The target is a DJ-1/PfpI domain-containing protein.

Target sequence: MKAKVSGLAKVLLFIENNFEDMEAMYPYYRLLEAGFTVDVAGPQQEIVYKGKYGYPLAATVAAEAVTLSDYVALIIPGGQAPDKMRMNEAMVDLVRQADKQGLVIGAICHGPQLLIEADIVRGRNVTCYRSVLTDILNAGGIYHDLEVIMDDNLVTSRTPIDLPAFMQQILKQLI

Starting minibinder: MTLLEQAQKQFKEMKEEKGMDEAAFIKLARIFLRIVKRLEKRGMDSEEAKKVKKFIKDEKEEFLK

All structures and effects on binding described here were predicted computationally, and none was measured in a laboratory.

Once R30G and R34E were made in the starting binder, the predicted interaction with the target was severely undermined. Binder Arg34 had hydrogen-bonded to the backbone of target Lys172, Gln173 and Ile175, while Arg30 had only grazed Ile175. The variant could not be placed reliably on the target. A glutamate side chain cannot donate those hydrogen bonds, and glycine tends to loosen a helix, so either edit may have contributed.

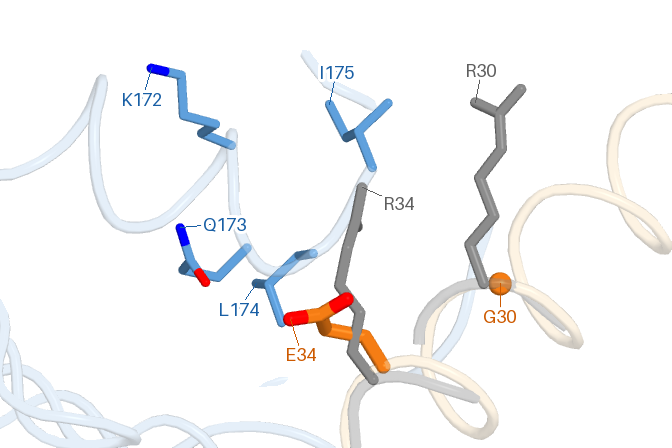
R34E and R30G beside target Lys172, Gln173 and Ile175, with old side chains in gray, new ones in orange and target residues in blue. Each close-up shows one of several predicted models, with close polar atoms joined by dashes; a bond that most other predictions lack is treated as absent in the text.

When the binder carried K18F and K27M, its predicted affinity fell far below that of the start. Binder Lys27 had rested against target Ile175, and Lys18 had brushed target Val5 and Ser6. Both edits exchanged a positive charge for a hydrophobic group, but no dependable complex emerged, and the modest original contacts did not explain so large a loss.

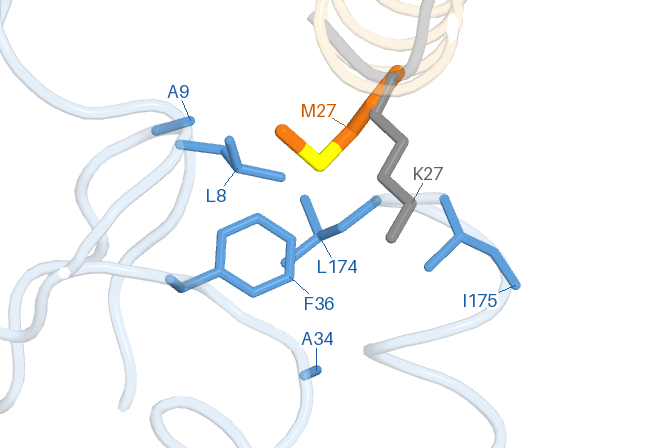
K27M among target Leu8, Phe36, Leu174 and Ile175.

The R38N variant was predicted to bind far more weakly than the start, still the best design so far. Binder Arg38 had reached from the second helix to hydrogen-bond with the backbone of target Gly102 and lie against Asp152 and Asn153. With asparagine, the binding position became uncertain. Asparagine can form hydrogen bonds too, so the likely deficit was the reach or positive charge needed to span these target loops.

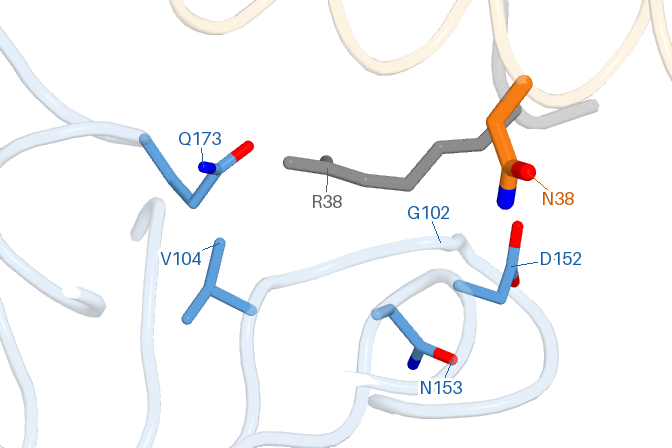
R38N, overlaid on the earlier design's pose, near target Gly102, Asp152 and Asn153.

With Q10N and M20G in place, the modelled interaction was much weaker than at the start. Binder Gln10, on the first helix, had hydrogen-bonded to the backbone of target Ser69, while Met20, in a binder loop, had scarcely reached target Gly7. The new contacts could not be assigned with confidence. Shortening the amide side chain may have put the backbone out of reach, though a more flexible loop could also have mattered.

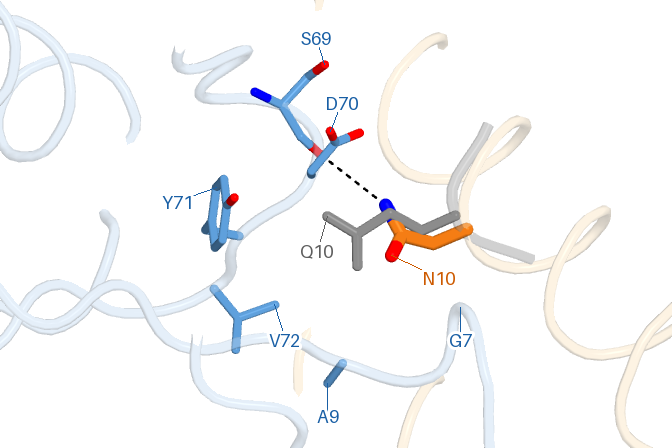
Q10N next to target Ser69, Asp70 and Tyr71.

Giving the starting binder M14Q and I35F lowered its expected affinity sharply. Binder Phe35 kept the contact of Ile35 with target Gly102 and added Leu103, but Gln14 only skimmed target Gly7 and Leu8, where methionine had nestled. Binder Met1 and Gln6 gained contacts around target Ser69, while binder Lys9 and Gln10 lost their hydrogen bonds to it and Lys27 left target Ile175. This suggested an unfavorable shift of the interface, which could not be pinned on either edit.

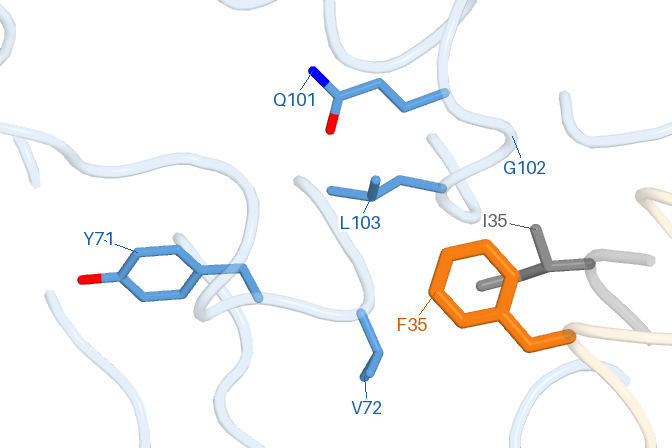
I35F facing target Gln101, Gly102 and Leu103.

Set against the start, the variant with E17L and I35R was predicted to bind more tightly, and it became the best design so far. Binder Leu17 settled against target Leu8, whereas glutamate had hardly touched target Val5. Binder Arg35 extended the contact at target Gly102 to Gln101 and Leu103, although binder Met14 lost target Gly7. Hydrophobic cover for Leu8 and a long, flexible side chain along the Gly102 loop were both plausible sources of the gain.

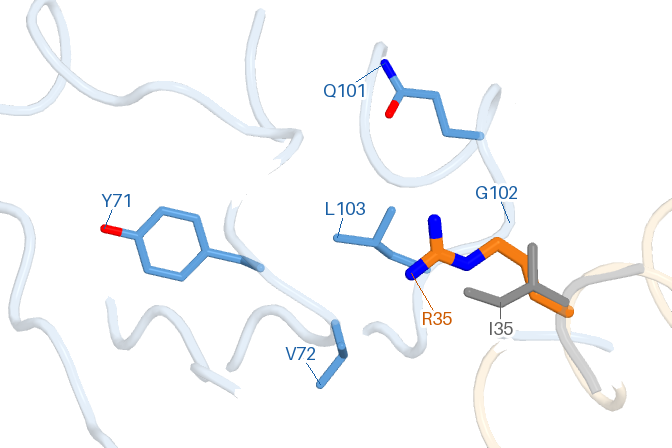
I35R alongside target Gln101, Gly102 and Leu103.

Once I31Y and R34L were added to that design, the computed interaction was greatly weakened. Binder Tyr31 kept the packing against target Val72 and Leu174 and added a hydrogen bond to the Val72 backbone. Binder Leu34, however, gave up arginine's bonds to the backbone of target Lys172, Gln173 and Ile175. That loss seemed the likelier cause, and new contacts from binder Arg30, Arg35 and Arg38 did not rescue the design.

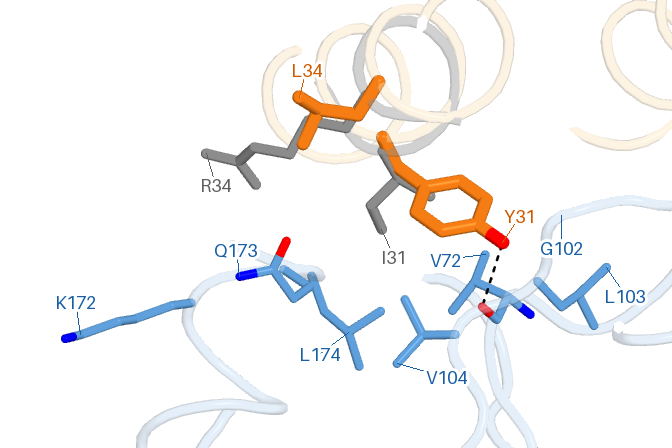
I31Y and R34L with target Val72, Lys172, Gln173 and Leu174.

When the binder carried Q10I and R42K, its predicted affinity dropped far below that of the best design so far, leaving no trustworthy placement. Binder Arg42 had formed salt bridges with target Asp99 and Asp152 and hydrogen bonds with Asn153 and the Asp99 backbone. Lysine kept the charge but lacked the branched guanidinium group that probably supported this network. Binder Ile10 also had no side-chain donor for the backbone of target Ser69, so both edits were suspect.

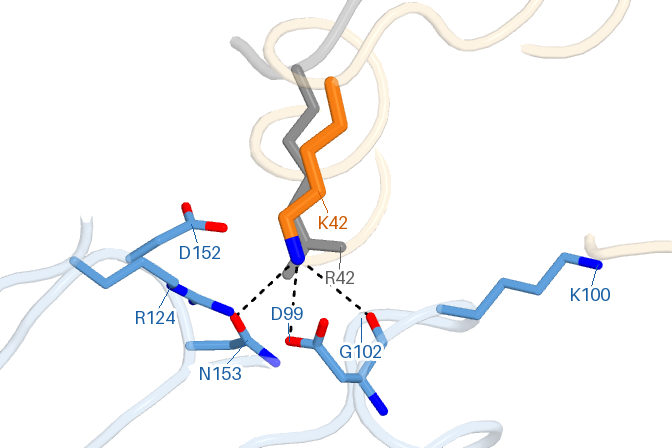
R42K near target Asp99, Arg124, Asp152 and Asn153.

The variant with A24I and L28M was expected to bind more weakly than the best design so far and was set aside. Binder Ile24 met target Leu8 as alanine had, and Met28 made firmer contact with target Ala9 than leucine had. Meanwhile, binder Arg34 stopped lying against target Gln173. The new side chains may have nudged the second helix out of its fit, though the local contacts showed no obvious defect.

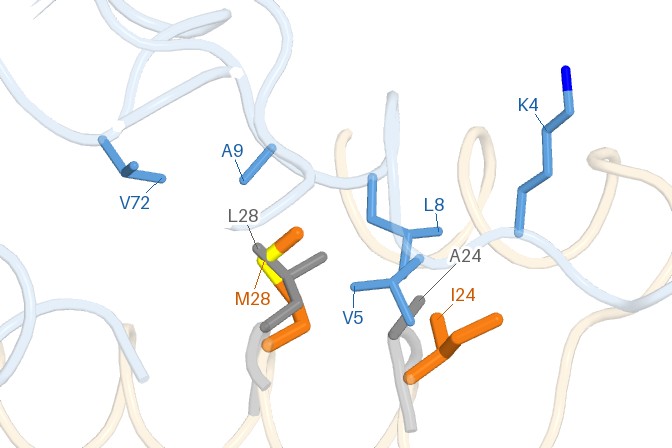
A24I and L28M opposite target Leu8, Ala9 and Val72.

After G19Y, R34V and R42K were introduced, the predicted interaction was far poorer than in the best design so far, and the bound arrangement was unresolved. Gly19, in a binder loop, had made only glancing contact with target Lys2 and Val5. The replaced arginines had held the backbone at the end of the target chain and the acidic patch at target Asp99 and Asp152. Losing them was a reasonable explanation, but tyrosine might also have strained the loop.

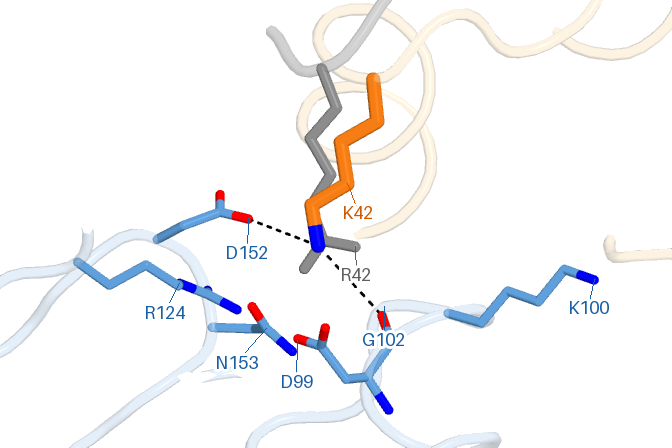
R42K with target Asp99, Asp152 and Asn153 around it.

With Q10V and R35H, the binder's modelled affinity fell steeply from that of the best design so far. Valine could not reproduce the hydrogen bond from binder Gln10 to the backbone of target Ser69. Histidine, shorter than arginine and mostly uncharged, may have covered target Gln101, Gly102 and Leu103 less well. The complex was too uncertain to show what either new side chain did.

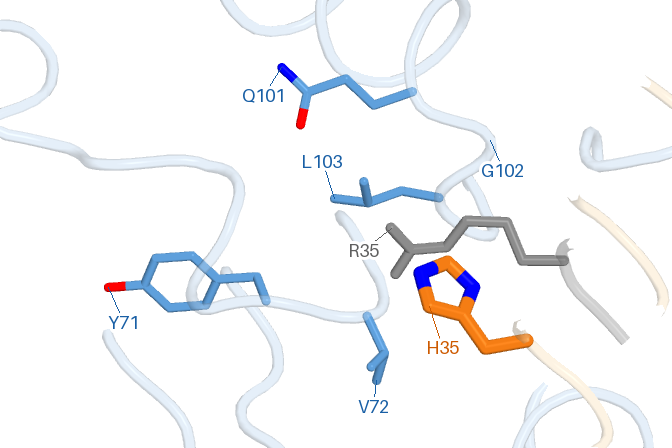
R35H beside target Gln101, Gly102 and Leu103.

Compared with the best design so far, the Q6I variant was predicted to bind more tightly, and the edit was carried forward. Binder Gln6 had by then been touching target Ser69 and hydrogen-bonding to Gln101. Isoleucine kept the Ser69 contact and gave up that bond, while binder Arg35 gained one to the Gln101 backbone. The gain belonged to this edit alone, perhaps because a nonpolar side chain fitted against Ser69 and left Gln101 freer to engage the arginine.

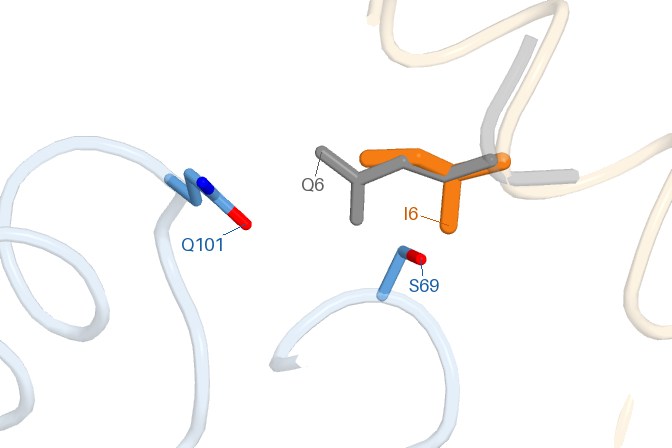
Q6I next to target Ser69 and Gln101.

Once M14L was made, the predicted interaction stayed about as strong as in the best design so far, and the edit was not kept. Binder Leu14 sat against target Leu8 just as methionine had. Either hydrophobic side chain appeared adequate for this nonpolar contact.

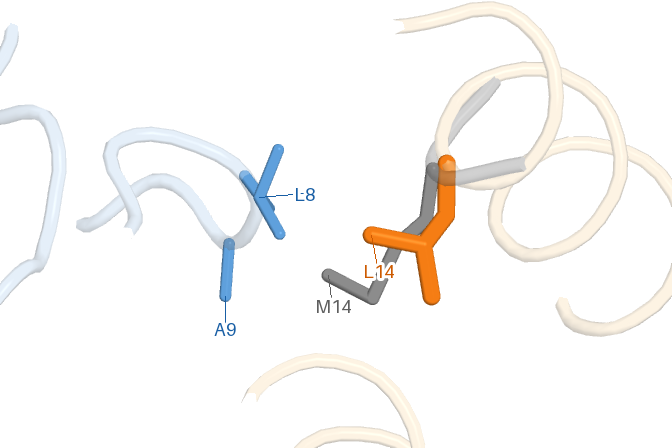
M14L facing target Leu8 and Ala9.

When the binder took on E13Y, I31M and R34L, its expected affinity ended far below that of the best design so far. Binder Tyr13 removed a negative charge near target Asp70, and Met31 preserved the contacts with target Val72 and Leu174. Leu34 again lost arginine's backbone hydrogen bonds and merely brushed target Gln173. Binder Arg30 picked up bonds to the backbone of target Lys172 and Ile175, apparently without compensating. The recurring loss pointed toward Arg34, although it had not been edited alone.

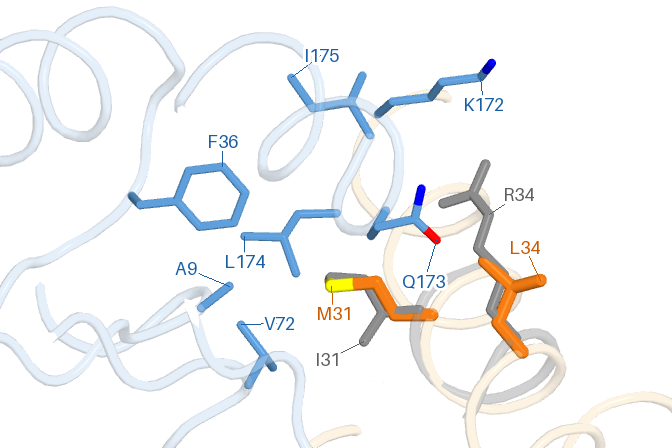
I31M and R34L among target Val72, Gln173, Leu174 and Ile175.

The variant with L17E, K18R and K27V was computed to bind more tightly than the best design so far and replaced it. Binder Val27 traded lysine's contacts with target Ala34 and Ile175 for hydrophobic packing against Leu8 and Phe36. Binder Arg18 hydrogen-bonded to the backbone of target Ser6, where lysine had made no lasting contact, and the restored Glu17 only grazed Ser6.

Elsewhere, binder Arg30 took over from Arg34 in bonding to target Ile175, while binder Met14 left target Leu8 and Arg35 lost its bond to target Gln101. The new packing and backbone bonds presumably outweighed those losses, but their shares could not be separated.

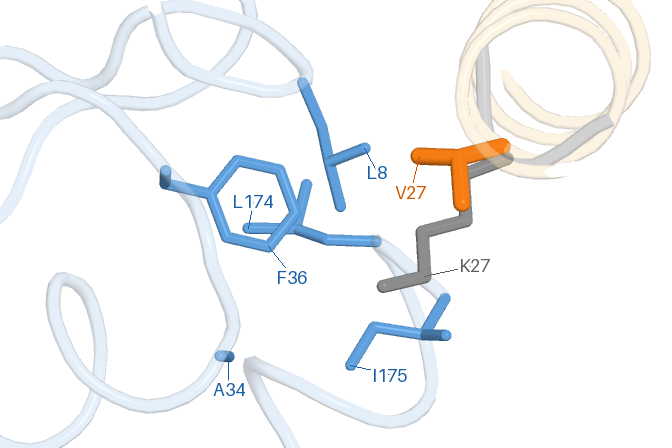
K27V near target Leu8, Ala34, Phe36 and Ile175.

With E16K added, the modelled interaction was essentially preserved, and the best design so far stayed as it was. Neither side chain at binder position 16 made sustained contact with the target. Binder Glu13 no longer sat close to the like charge of target Asp70, but this brought no evident benefit.

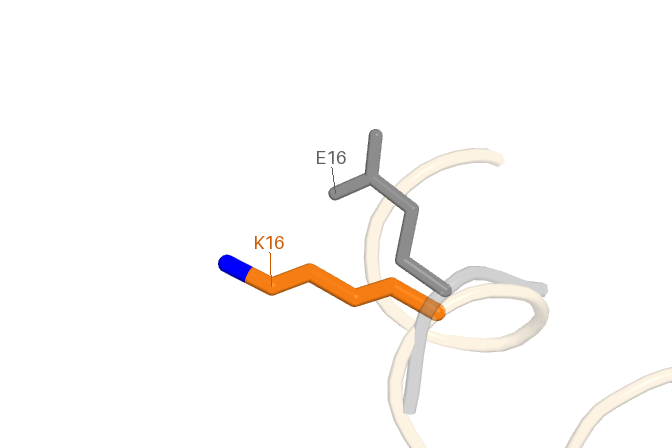
E16K on the binder, with no target residue near enough to draw.

When the binder carried E17D, R30A and R38K, its predicted affinity fell below that of the best design so far. Binder Asp17 and Ala30 were out of steady contact, and Arg34 bonded to the backbone of target Ile175 in place of Lys172. Binder Lys38 lost arginine's bond to target Gly102 but formed others with Gln173 and the Asp152 backbone. A long, positive side chain may explain why this design suffered less than R38N had, although the accompanying edits blurred the comparison.

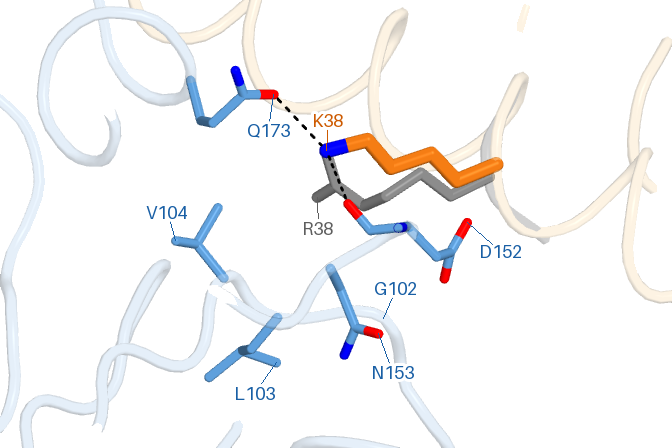
R38K amid target Gly102, Asp152, Asn153 and Gln173.

Against the best design so far, the variant with I6S, R35T and R42H was predicted to bind much more weakly, with no convincing position on the target. Binder Ile6 had leaned on target Ser69, Arg35 had lain along target Gly102 and Leu103, and Arg42 had paired with target Asp99 and Asp152. Every replacement was shorter, so lost reach, together with lost positive charge, probably contributed.

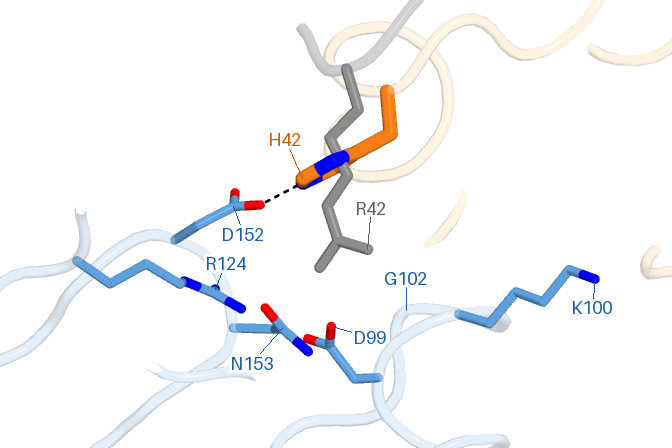
R42H opposite target Asp99, Asp152 and Asn153.

Once R18I and R34W were made, the expected interaction was badly undermined relative to the best design so far. Binder Arg18 had bonded to the backbone of target Ser6, and Arg34 to that of target Lys172 and Gln173. No reliable structure showed the new contacts. Isoleucine has no side-chain donor, and tryptophan holds its donor in a bulky, rigid ring, so neither was likely to stand in for arginine.

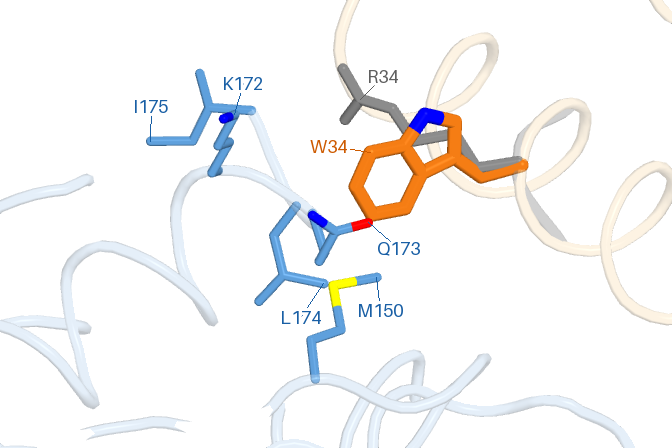
R34W, overlaid on the earlier design's pose, beside target Lys172, Gln173 and Ile175.

The best design overall carried Q6I, K18R, K27V and I35R, with position 17 back at its original glutamate. It was predicted to bind far better than the start, and its interface was modelled with confidence.

Final sequence: MTLLEIAQKQFKEMKEERGMDEAAFIVLARIFLRRVKRLEKRGMDSEEAKKVKKFIKDEKEEFLK

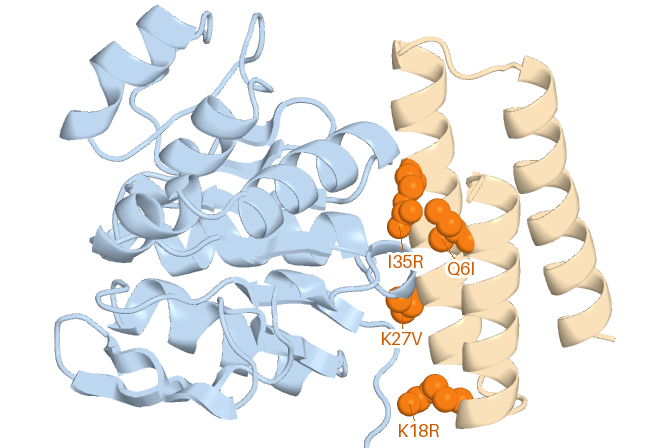
The whole final complex, with the target in pale blue, the binder in pale orange and the side chains that differ from the start as orange spheres.

For this target, the predictions favored a row of arginines on the binder's second helix, reaching exposed backbone and acidic side chains. Binder Arg34 held the backbone of target Lys172 and Gln173, Arg38 spanned target Gly102, Asp152 and Asn153, and Arg42 paired with target Asp99 and Asp152. Every design that replaced one of them fared worse, even with lysine, though only Arg38 was tested alone. Arginine also appeared to suit binder position 35, along target Gly102 and Leu103, and position 18, at the backbone of target Ser6, but both arrived with other edits.

Around these, the favored binder had compact hydrophobic side chains: Ile6 against target Ser69, Val27 against target Leu8 and Phe36, and Ile31 against target Val72 and Leu174. It also kept Gln10 for the backbone of target Ser69 and the unedited Lys9 for a salt bridge with target Asp70. Leucine at binder position 14 and lysine at 16 made little difference. The predictions argued against shortening the interface arginines or making them hydrophobic, against replacing Gln10 with a shorter or nonpolar residue, and against combining A24I with L28M. Extra contacts elsewhere did not make up for losing Arg34 and its hold on the target's backbone.